Mutations in a nanobody designed against RNA polymerase subunit omega

The target is DNA-directed RNA polymerase subunit omega from Verrucomicrobiota.

Target sequence: MKNILVQDALKKIGTPQTLVNLVSKRVKQLGQGYAPLVHTNPRMTFMDIALQEITDGKLTFESLPIEPDLERPGSQTGLA

Starting nanobody, numbered sequentially along its chain: EVQLVESGGGLVQAGGSLRLSCVASGIGANVDNMAWYRQPPGNERDWVATILHDVTLYADSVKGRFTVSRDNAKNTLYLQMNSLEPEDTATYYCWDLDSGIWGQGTLVTVSS

In silico complex, binder last:
């Protein structure tokens, strides 16, 4: 059960080290009182919540660049 | 508050094996979601392996040689290191992902 959740989160993130970094940050945030982004129950630990959030697409490694930069070379001048 | 103490480090010849232990203590301590990191001399701390519940994950450099396991009854995390190479020389740290606490480290030296 929880092992499936870890595997699903890994598939979503793509690399083990990125997964570890993301869950550790999110668990810390949840412990500081940040609101969960998924439905929770009393049996879930902060790690369970973080893994569910990743699996549900609520948390991502969103810093990855988007390929279209080469298509619009002028966009950086117009919007900066 | 959680405390982690690593042990089992030492000097070993290349090709040898060592088993590291990390004992978690304190109120609420457990070893469900744990990681091993290592810091080679003069370098930054690198991720080695992680266990999340029963799923184990390994850095490519140690895959097939290192095995992480735990004993929940003893609140102890293990790292079995086989086929050791001089490049594995580092201080090894356990890290509790739930609390964010690091152990103080245990030195592993692999001689040629």
């Amino acid at each position: 059960m929880k092992n499936i959740l870890v595997q699903d989160a890994l598939k979503k993130i793509g690399t083990p080290q990125t997964l570890v970094n993301l869950v550790s940050k999110r668990v810390k945030q949840l412990g500081q009182g940040y609101a969960p982004l998924v439905h929770t129950n009393p049996r879930m630990t902060f790690m369970d919540i973080a893994l569910q959030e990743i699996t549900d697409g609520k948390l991502t490694f969103e810093s990855l660049p988007i390929e279209p930069d080469l298509e619009r070379p002028g966009s950086q001048t117009g919007l900066a | 508050e959680v405390q982690l103490v690593e042990s089992g480090g030492g000097l070993v010849q290349a090709g040898g094996s060592l088993r590291l232990s990390c004992v978690a203590s304190g109120i609420g301590a457990n070893v469900d979601n744990m990681a091993w990191y290592r810091q080679p001399p003069g370098n930054e701390r690198d991720w080695v392996a992680t266990i999340l519940h029963d799923v184990t994950l390994y850095a490519d450099s140690v895959k097939g040689r290192f095995t992480v396991s735990r004993d929940n009854a003893k609140n102890t995390l293990y790292l079995q290191m086989n086929s050791l190479e001089p490049e594995d020389t580092a201080t090894y740290y356990c890290w509790d992902l739930d609390s964010g606490i690091w152990g103080q480290g245990t030195l592993v030296t692999v001689s040629s």

None of these binders has been made or assayed, so every structure and every effect on binding is a prediction.

Proline in place of Thr56, in the binder's CDR2, is expected to help, and this mutant becomes the running best. Neither residue keeps up a contact with the target, so the contacts do not explain the gain. Proline restricts the backbone and may steady its neighbours Val55 and Leu57, both of which lie against the target.

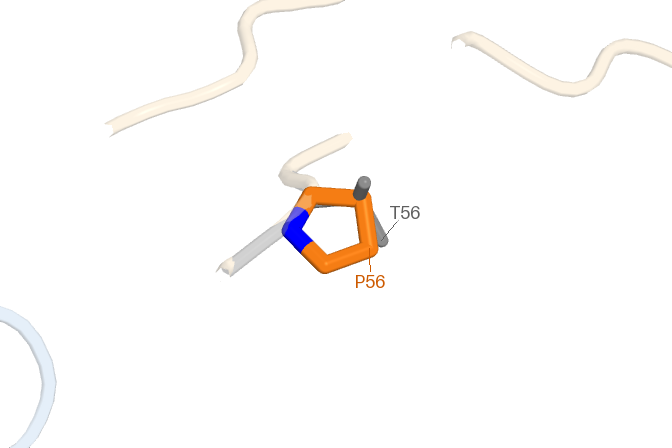
Proline (orange) in place of Thr56 (gray), with the old binder laid onto the new pose; target residues, blue in the close-ups, are too distant to be drawn here. Each close-up shows one of several predicted models, with close polar atoms joined by dashes; a bond that most other predictions lack is treated as absent in the text.

Serine in place of Leu97, in CDR3, is expected to hurt badly, and leucine stays. The leucine rests against target Met47, whereas the serine mutant cannot be placed on the target with confidence. A small polar side chain probably fails to cover the methionine, removing a hydrophobic anchor.

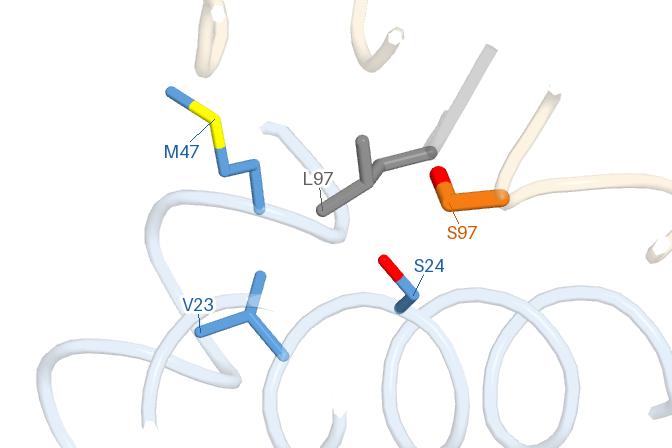
Serine in place of Leu97, with target Val23, Ser24 and Met47.

With leucine in place of His53, in CDR2, the mutation is expected to hurt and is not kept. Both side chains touch target Lys2, but the neighbouring binder residue, Asp54, loses its backbone hydrogen bond to target Asn3. A branched aliphatic group may seat this part of the loop less well than a flat, polar ring.

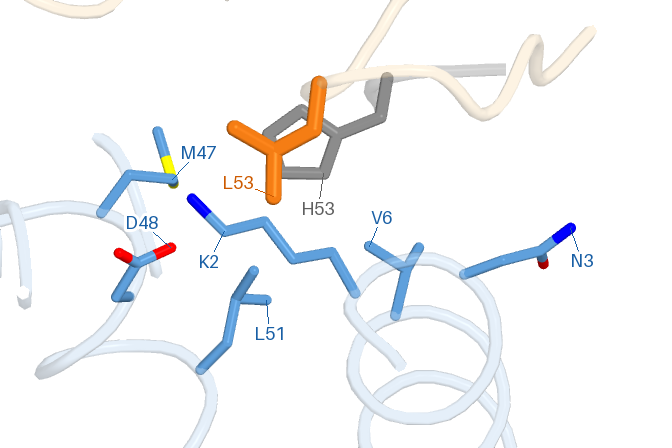
Leucine in place of His53, with target Lys2, Asn3, Val6, Met47, Asp48 and Leu51.

Glutamine in place of Gly100, in CDR3, is expected to make little difference, so the running best keeps glycine. The glycine has no lasting contact with the target, while glutamine reaches target Lys28 and the binder shifts its pose. A contact between two long, flexible side chains may be worth too little to matter.

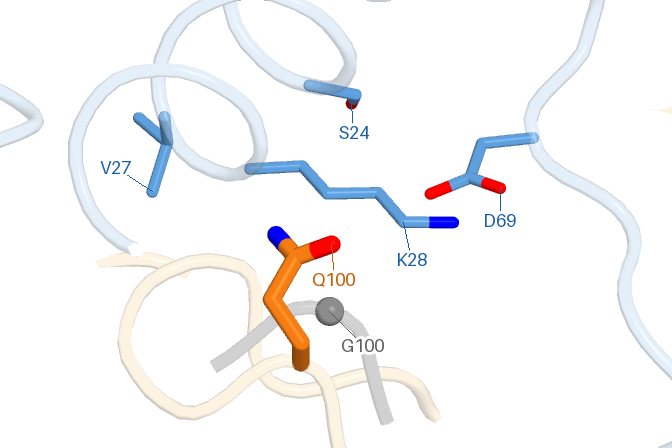
Glutamine in place of Gly100, with target Ser24, Val27, Lys28 and Asp69.

Tyrosine in place of Trp95, in CDR3, is expected to help and joins Pro56 in the running best. Tryptophan lies against target Ser24, a helical residue that tyrosine only grazes. In the mutant, however, binder Leu97 also reaches Ser24, which suggests that the smaller ring lets the rest of the loop settle against the helix.

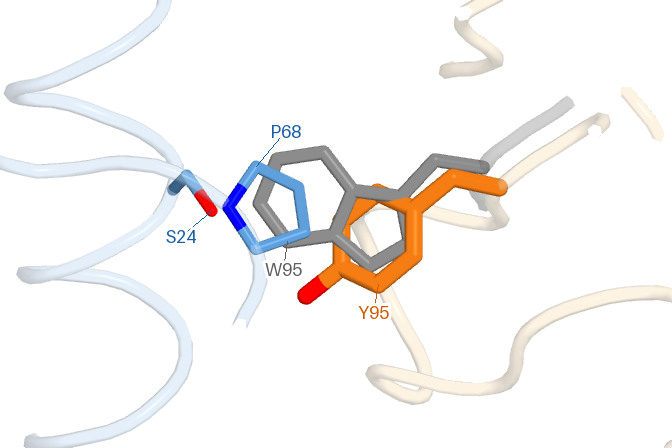
Tyrosine in place of Trp95, with target Ser24 and Pro68.

Putting glutamate in place of Asp98, in CDR3, is expected to hurt, and aspartate is retained. Aspartate brushes target Val27 and Met47, while glutamate keeps only the faint contact with Val27. The longer side chain still offers a charge to a nonpolar surface, although so small a change in contacts does not fully explain the result.

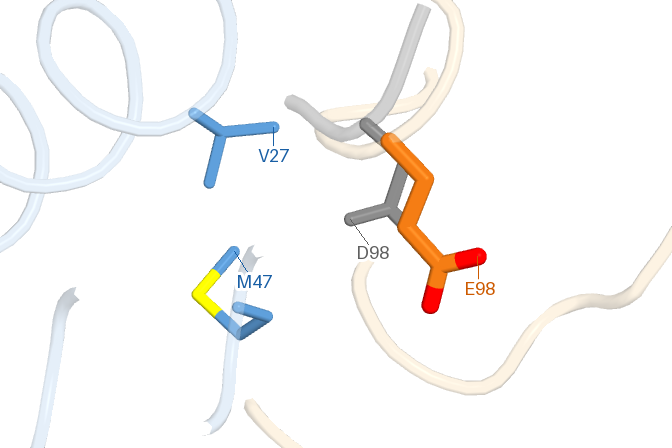
Glutamate in place of Asp98, with target Val27 and Met47.

Lysine in place of Tyr95 is expected to hurt, leaving the running best unchanged. Lysine forms a hydrogen bond to target Ser24, which tyrosine hardly reaches, but binder Leu97 loses its contact with that serine. In CDR2, Asp54 also gives up its packing and side-chain hydrogen bond with target Asn3. The new bond apparently does not repay these losses.

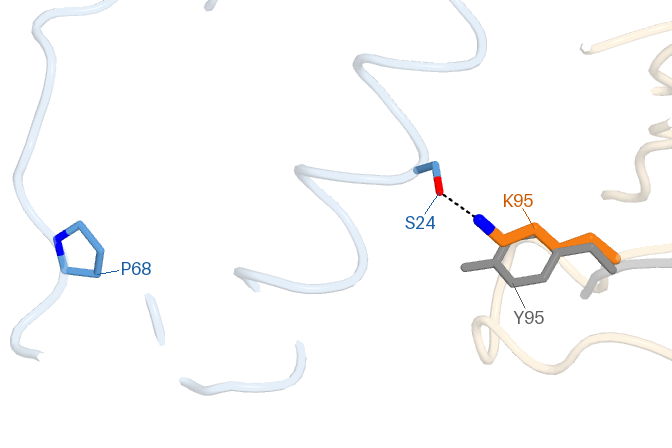
Lysine in place of Tyr95, with target Ser24 and Pro68.

With tyrosine in place of His53, the mutation is expected to help and is carried forward. Tyrosine preserves the contact with target Lys2, adds one with Met47 and forms hydrogen bonds to Thr45 and Asp48. Elsewhere, binder Tyr93 comes to rest against target Pro73. A longer ring tipped with a hydroxyl seems well suited to this junction of loop and helix, where polar and nonpolar target groups sit together; the leucine tried earlier offers no hydrogen-bonding side chain.

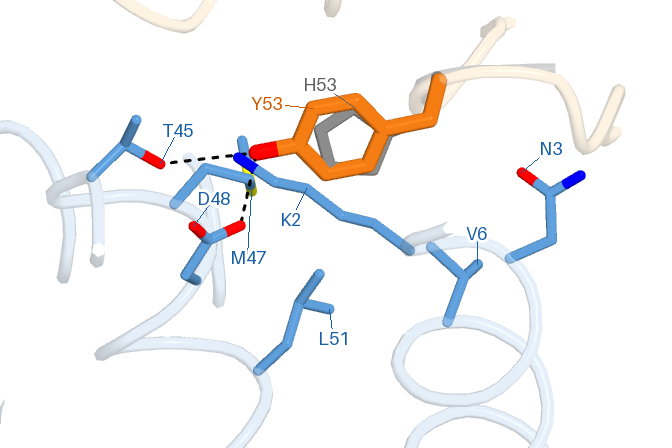
Tyrosine in place of His53, with target Lys2, Thr45, Met47 and Asp48 among the residues drawn.

Histidine in place of Tyr53 together with threonine in place of Pro56 is expected to hurt severely, and neither is adopted. Histidine touches only target Lys2, giving up Met47 and the hydrogen bonds to Thr45 and Asp48, and binder Asp54 no longer packs against target Asn3. Position 56 stays clear of the target. The result agrees with the single mutants that favored tyrosine and proline, but does not show how the loss divides between them.

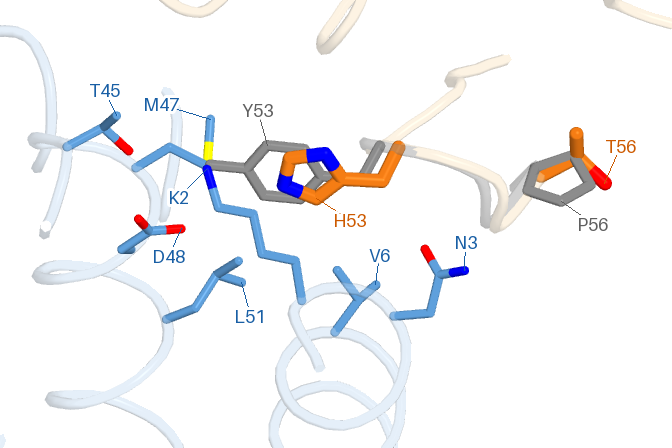
Histidine in place of Tyr53 and threonine in place of Pro56, with target residues including Lys2, Asn3, Thr45, Met47 and Asp48.

Phenylalanine in place of Leu97 together with leucine in place of Asp98 is expected to help, and both enter the running best. Phenylalanine keeps the contacts with target Ser24 and Met47 and extends to Val20 and Val23. Leu98 lies against target Thr45, Phe46 and Met47, whereas aspartate only skimmed Val27 and Met47. Binder Tyr53 trades target Met47 for Val6, and the framework residues Arg45 and Tyr93 lose target Leu70 and Pro73, respectively. Fuller burial of a largely hydrophobic patch is the likely benefit, though neither mutation can be credited alone.

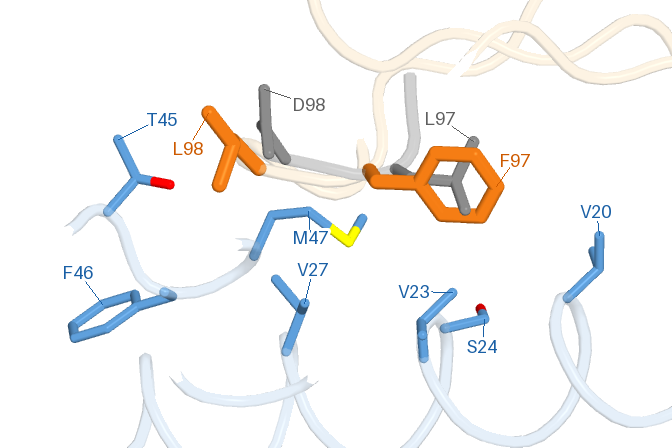
Phenylalanine in place of Leu97 and leucine in place of Asp98, with target Val20, Val23, Ser24, Val27, Thr45, Phe46 and Met47.

Combining leucine in place of Met34, in CDR1, with tryptophan in place of Tyr95 is expected to hurt greatly, so the running best stands. Position 34 has no stable target contact in either form. Tryptophan presses on target Ser24, where tyrosine only grazed Ser24 and Lys28, and the pose shifts. Binder Tyr53 gains target Met47, Leu51 and a hydrogen bond to the Asp48 backbone, but loses Val6. Binder Asn33 leaves target Met47, and Asp54 loses its side-chain hydrogen bond to target Asn3. The bulkier ring may displace the binder, in keeping with the earlier preference for tyrosine, but Leu34 could also contribute.

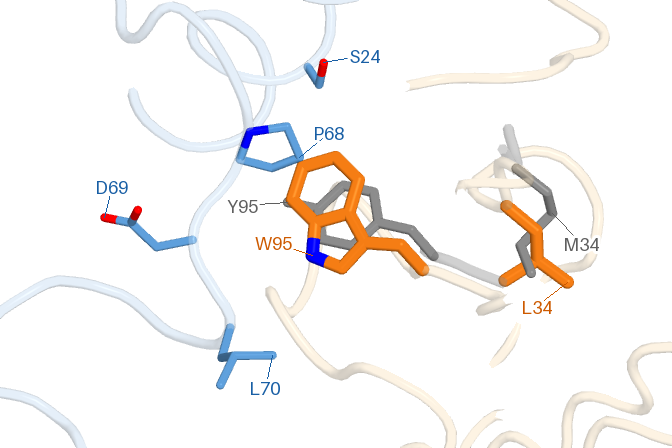
Tryptophan in place of Tyr95 and leucine in place of Met34, with the old binder laid onto the new pose beside target Ser24, Pro68, Asp69 and Leu70.

Histidine in place of Tyr53, paired with asparagine in place of Asp54, is expected to hurt, and the pair is discarded. Histidine retains target Lys2 and a hydrogen bond to Asp48, but loses Val6 and the bond to Thr45. Asparagine holds target Asn3 by the backbone hydrogen bond alone, without aspartate's packing and side-chain bond. Binder Val55 and Phe97 also lose target Gln7 and Val23, respectively. The CDR2 network appears to loosen, although the share due to asparagine is unknown.

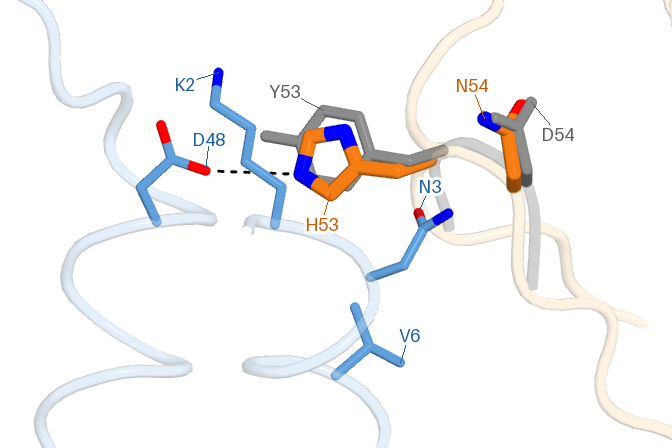
Histidine in place of Tyr53 and asparagine in place of Asp54, with the old binder laid onto the new pose beside target Lys2, Asn3, Val6 and Asp48.

Glycine in place of Val55, in CDR2, is expected to hurt a great deal, and valine remains. Valine sits against Asn3, Val6 and Gln7 on the target's first helix; with glycine, no reliable binding arrangement emerges. Removing the side chain probably both empties this contact and makes the loop more flexible.

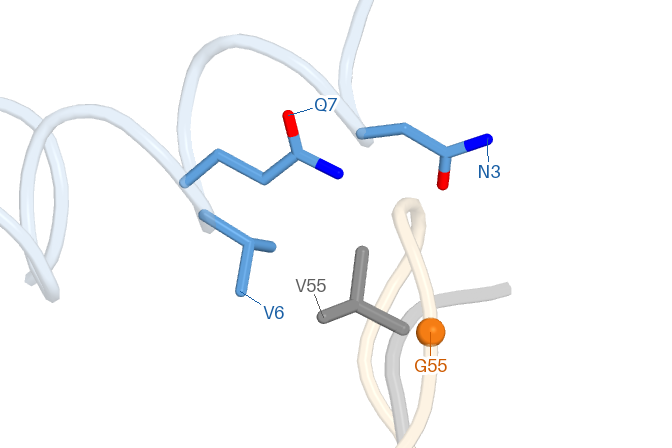
Glycine in place of Val55, with the mutant laid onto the earlier design's pose beside target Asn3, Val6 and Gln7.

Isoleucine in place of Val55 is expected neither to help nor to hurt appreciably, and the running best keeps valine. Both residues meet target Asn3, Val6 and Gln7. Taken with the glycine mutant, this suggests that a branched hydrophobic side chain suits the site and that valine is already large enough.

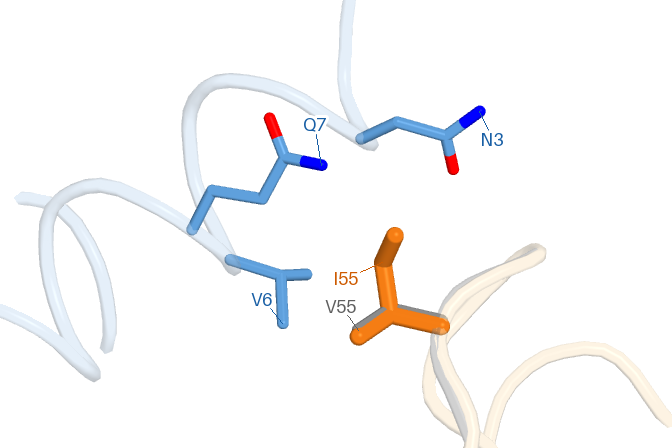
Isoleucine in place of Val55, with target Asn3, Val6 and Gln7.

With valine in place of Tyr53 and serine in place of Tyr95, the mutations are expected to hurt sharply, and both tyrosines stay. Valine touches target Val6 and Met47 but loses Lys2 and the hydrogen bonds to Thr45 and Asp48. Serine lacks even tyrosine's light contact with target Ser24 and Lys28. The binder moves, bringing its Leu52 onto target Leu19 and Val23 and its Phe97 onto target Val27, while its Asn33 leaves target Met47 and its Asp54 stops hydrogen bonding to target Asn3. The added nonpolar contacts seem a poor exchange for the polar network, though the two mutations' effects cannot be separated.

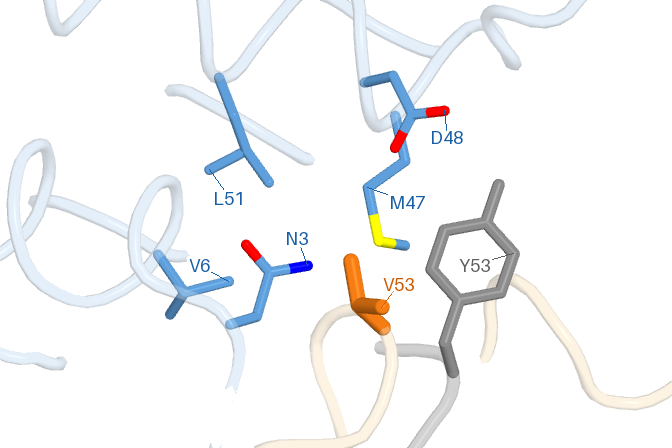
Valine in place of Tyr53, with the old binder laid onto the new pose beside target Asn3, Val6, Met47, Asp48 and Leu51.

Methionine in place of Asn33, in CDR1, is expected to hurt badly and is not adopted. Asparagine touches only target Met47, whereas methionine also reaches Val23 and Ser24, and the pose changes. Binder Leu52 gains target Leu19 and Tyr53 gains target Met47, but binder Trp47, Val55 and Phe97 lose target Val20, Gln7 and Val23, respectively. The longer side chain may compete for space that Phe97 already fills.

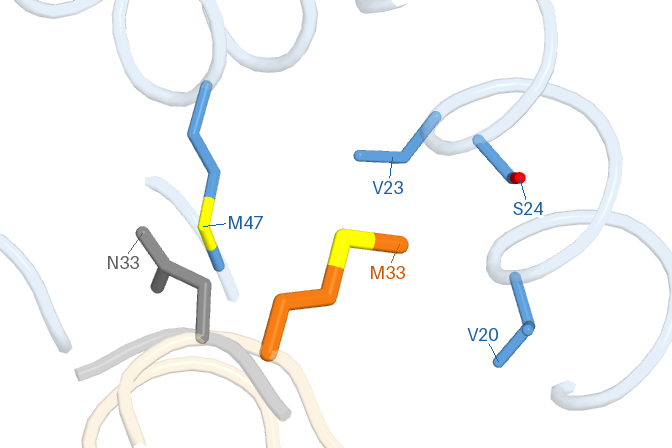
Methionine in place of Asn33, with target Val20, Val23, Ser24 and Met47.

Putting lysine in place of Leu57, in CDR2, is expected to hurt severely, so leucine is kept. Leucine lies against target Pro16, and the lysine mutant has no confidently predicted position on the target. The proline ring presents a nonpolar face, against which a charged group is probably costly to bury.

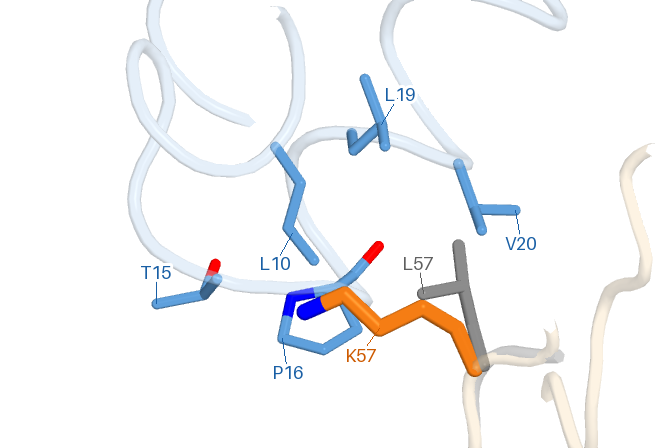
Lysine in place of Leu57, with the mutant laid onto the earlier design's pose beside target Leu10, Thr15, Pro16, Leu19 and Val20.

The best design overall differs from the start by Tyr53, Pro56, Tyr95, Phe97 and Leu98. Together these mutations are expected to help greatly, and the interface is predicted with confidence.

Final sequence: EVQLVESGGGLVQAGGSLRLSCVASGIGANVDNMAWYRQPPGNERDWVATILYDVPLYADSVKGRFTVSRDNAKNTLYLQMNSLEPEDTATYYCYDFLSGIWGQGTLVTVSS

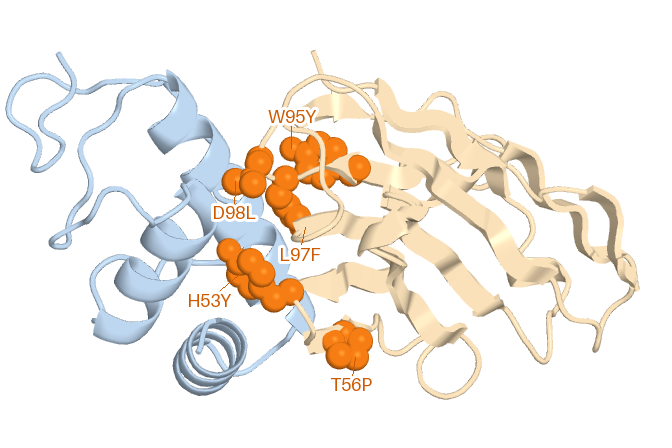
The whole final complex, with the target in pale blue, the binder in pale orange and the side chains that differ from the start as orange spheres.

The predictions favor a binder that covers the target's nonpolar surface, around Pro16, Val20, Val23, Phe46 and Met47, with hydrophobic side chains. Phe97 and Leu98 do this as a pair in CDR3, and Leu57 covers target Pro16. Binder Trp47, Thr50 and Leu52 also lie on this surface, although no mutant probes them. Along the target's first helix and near its Thr45 and Asp48, the favored binder residues are a hydrogen-bonding aromatic, tyrosine, at 53, and valine or isoleucine at 55, with Asp54 between them bonded to target Asn3. Proline at 56 and tyrosine at 95 are favored despite making little or no direct contact.

The predictions disfavor a small polar residue at 97, glycine at 55, a positive charge at 57 or 95 and an aliphatic residue at 53. They also disfavor extra bulk at 33 or 95 and a longer acidic side chain at 98. They favor new contacts that preserve the CDR2 hydrogen bonds and the hydrophobic core over those gained by shifting the binder's pose.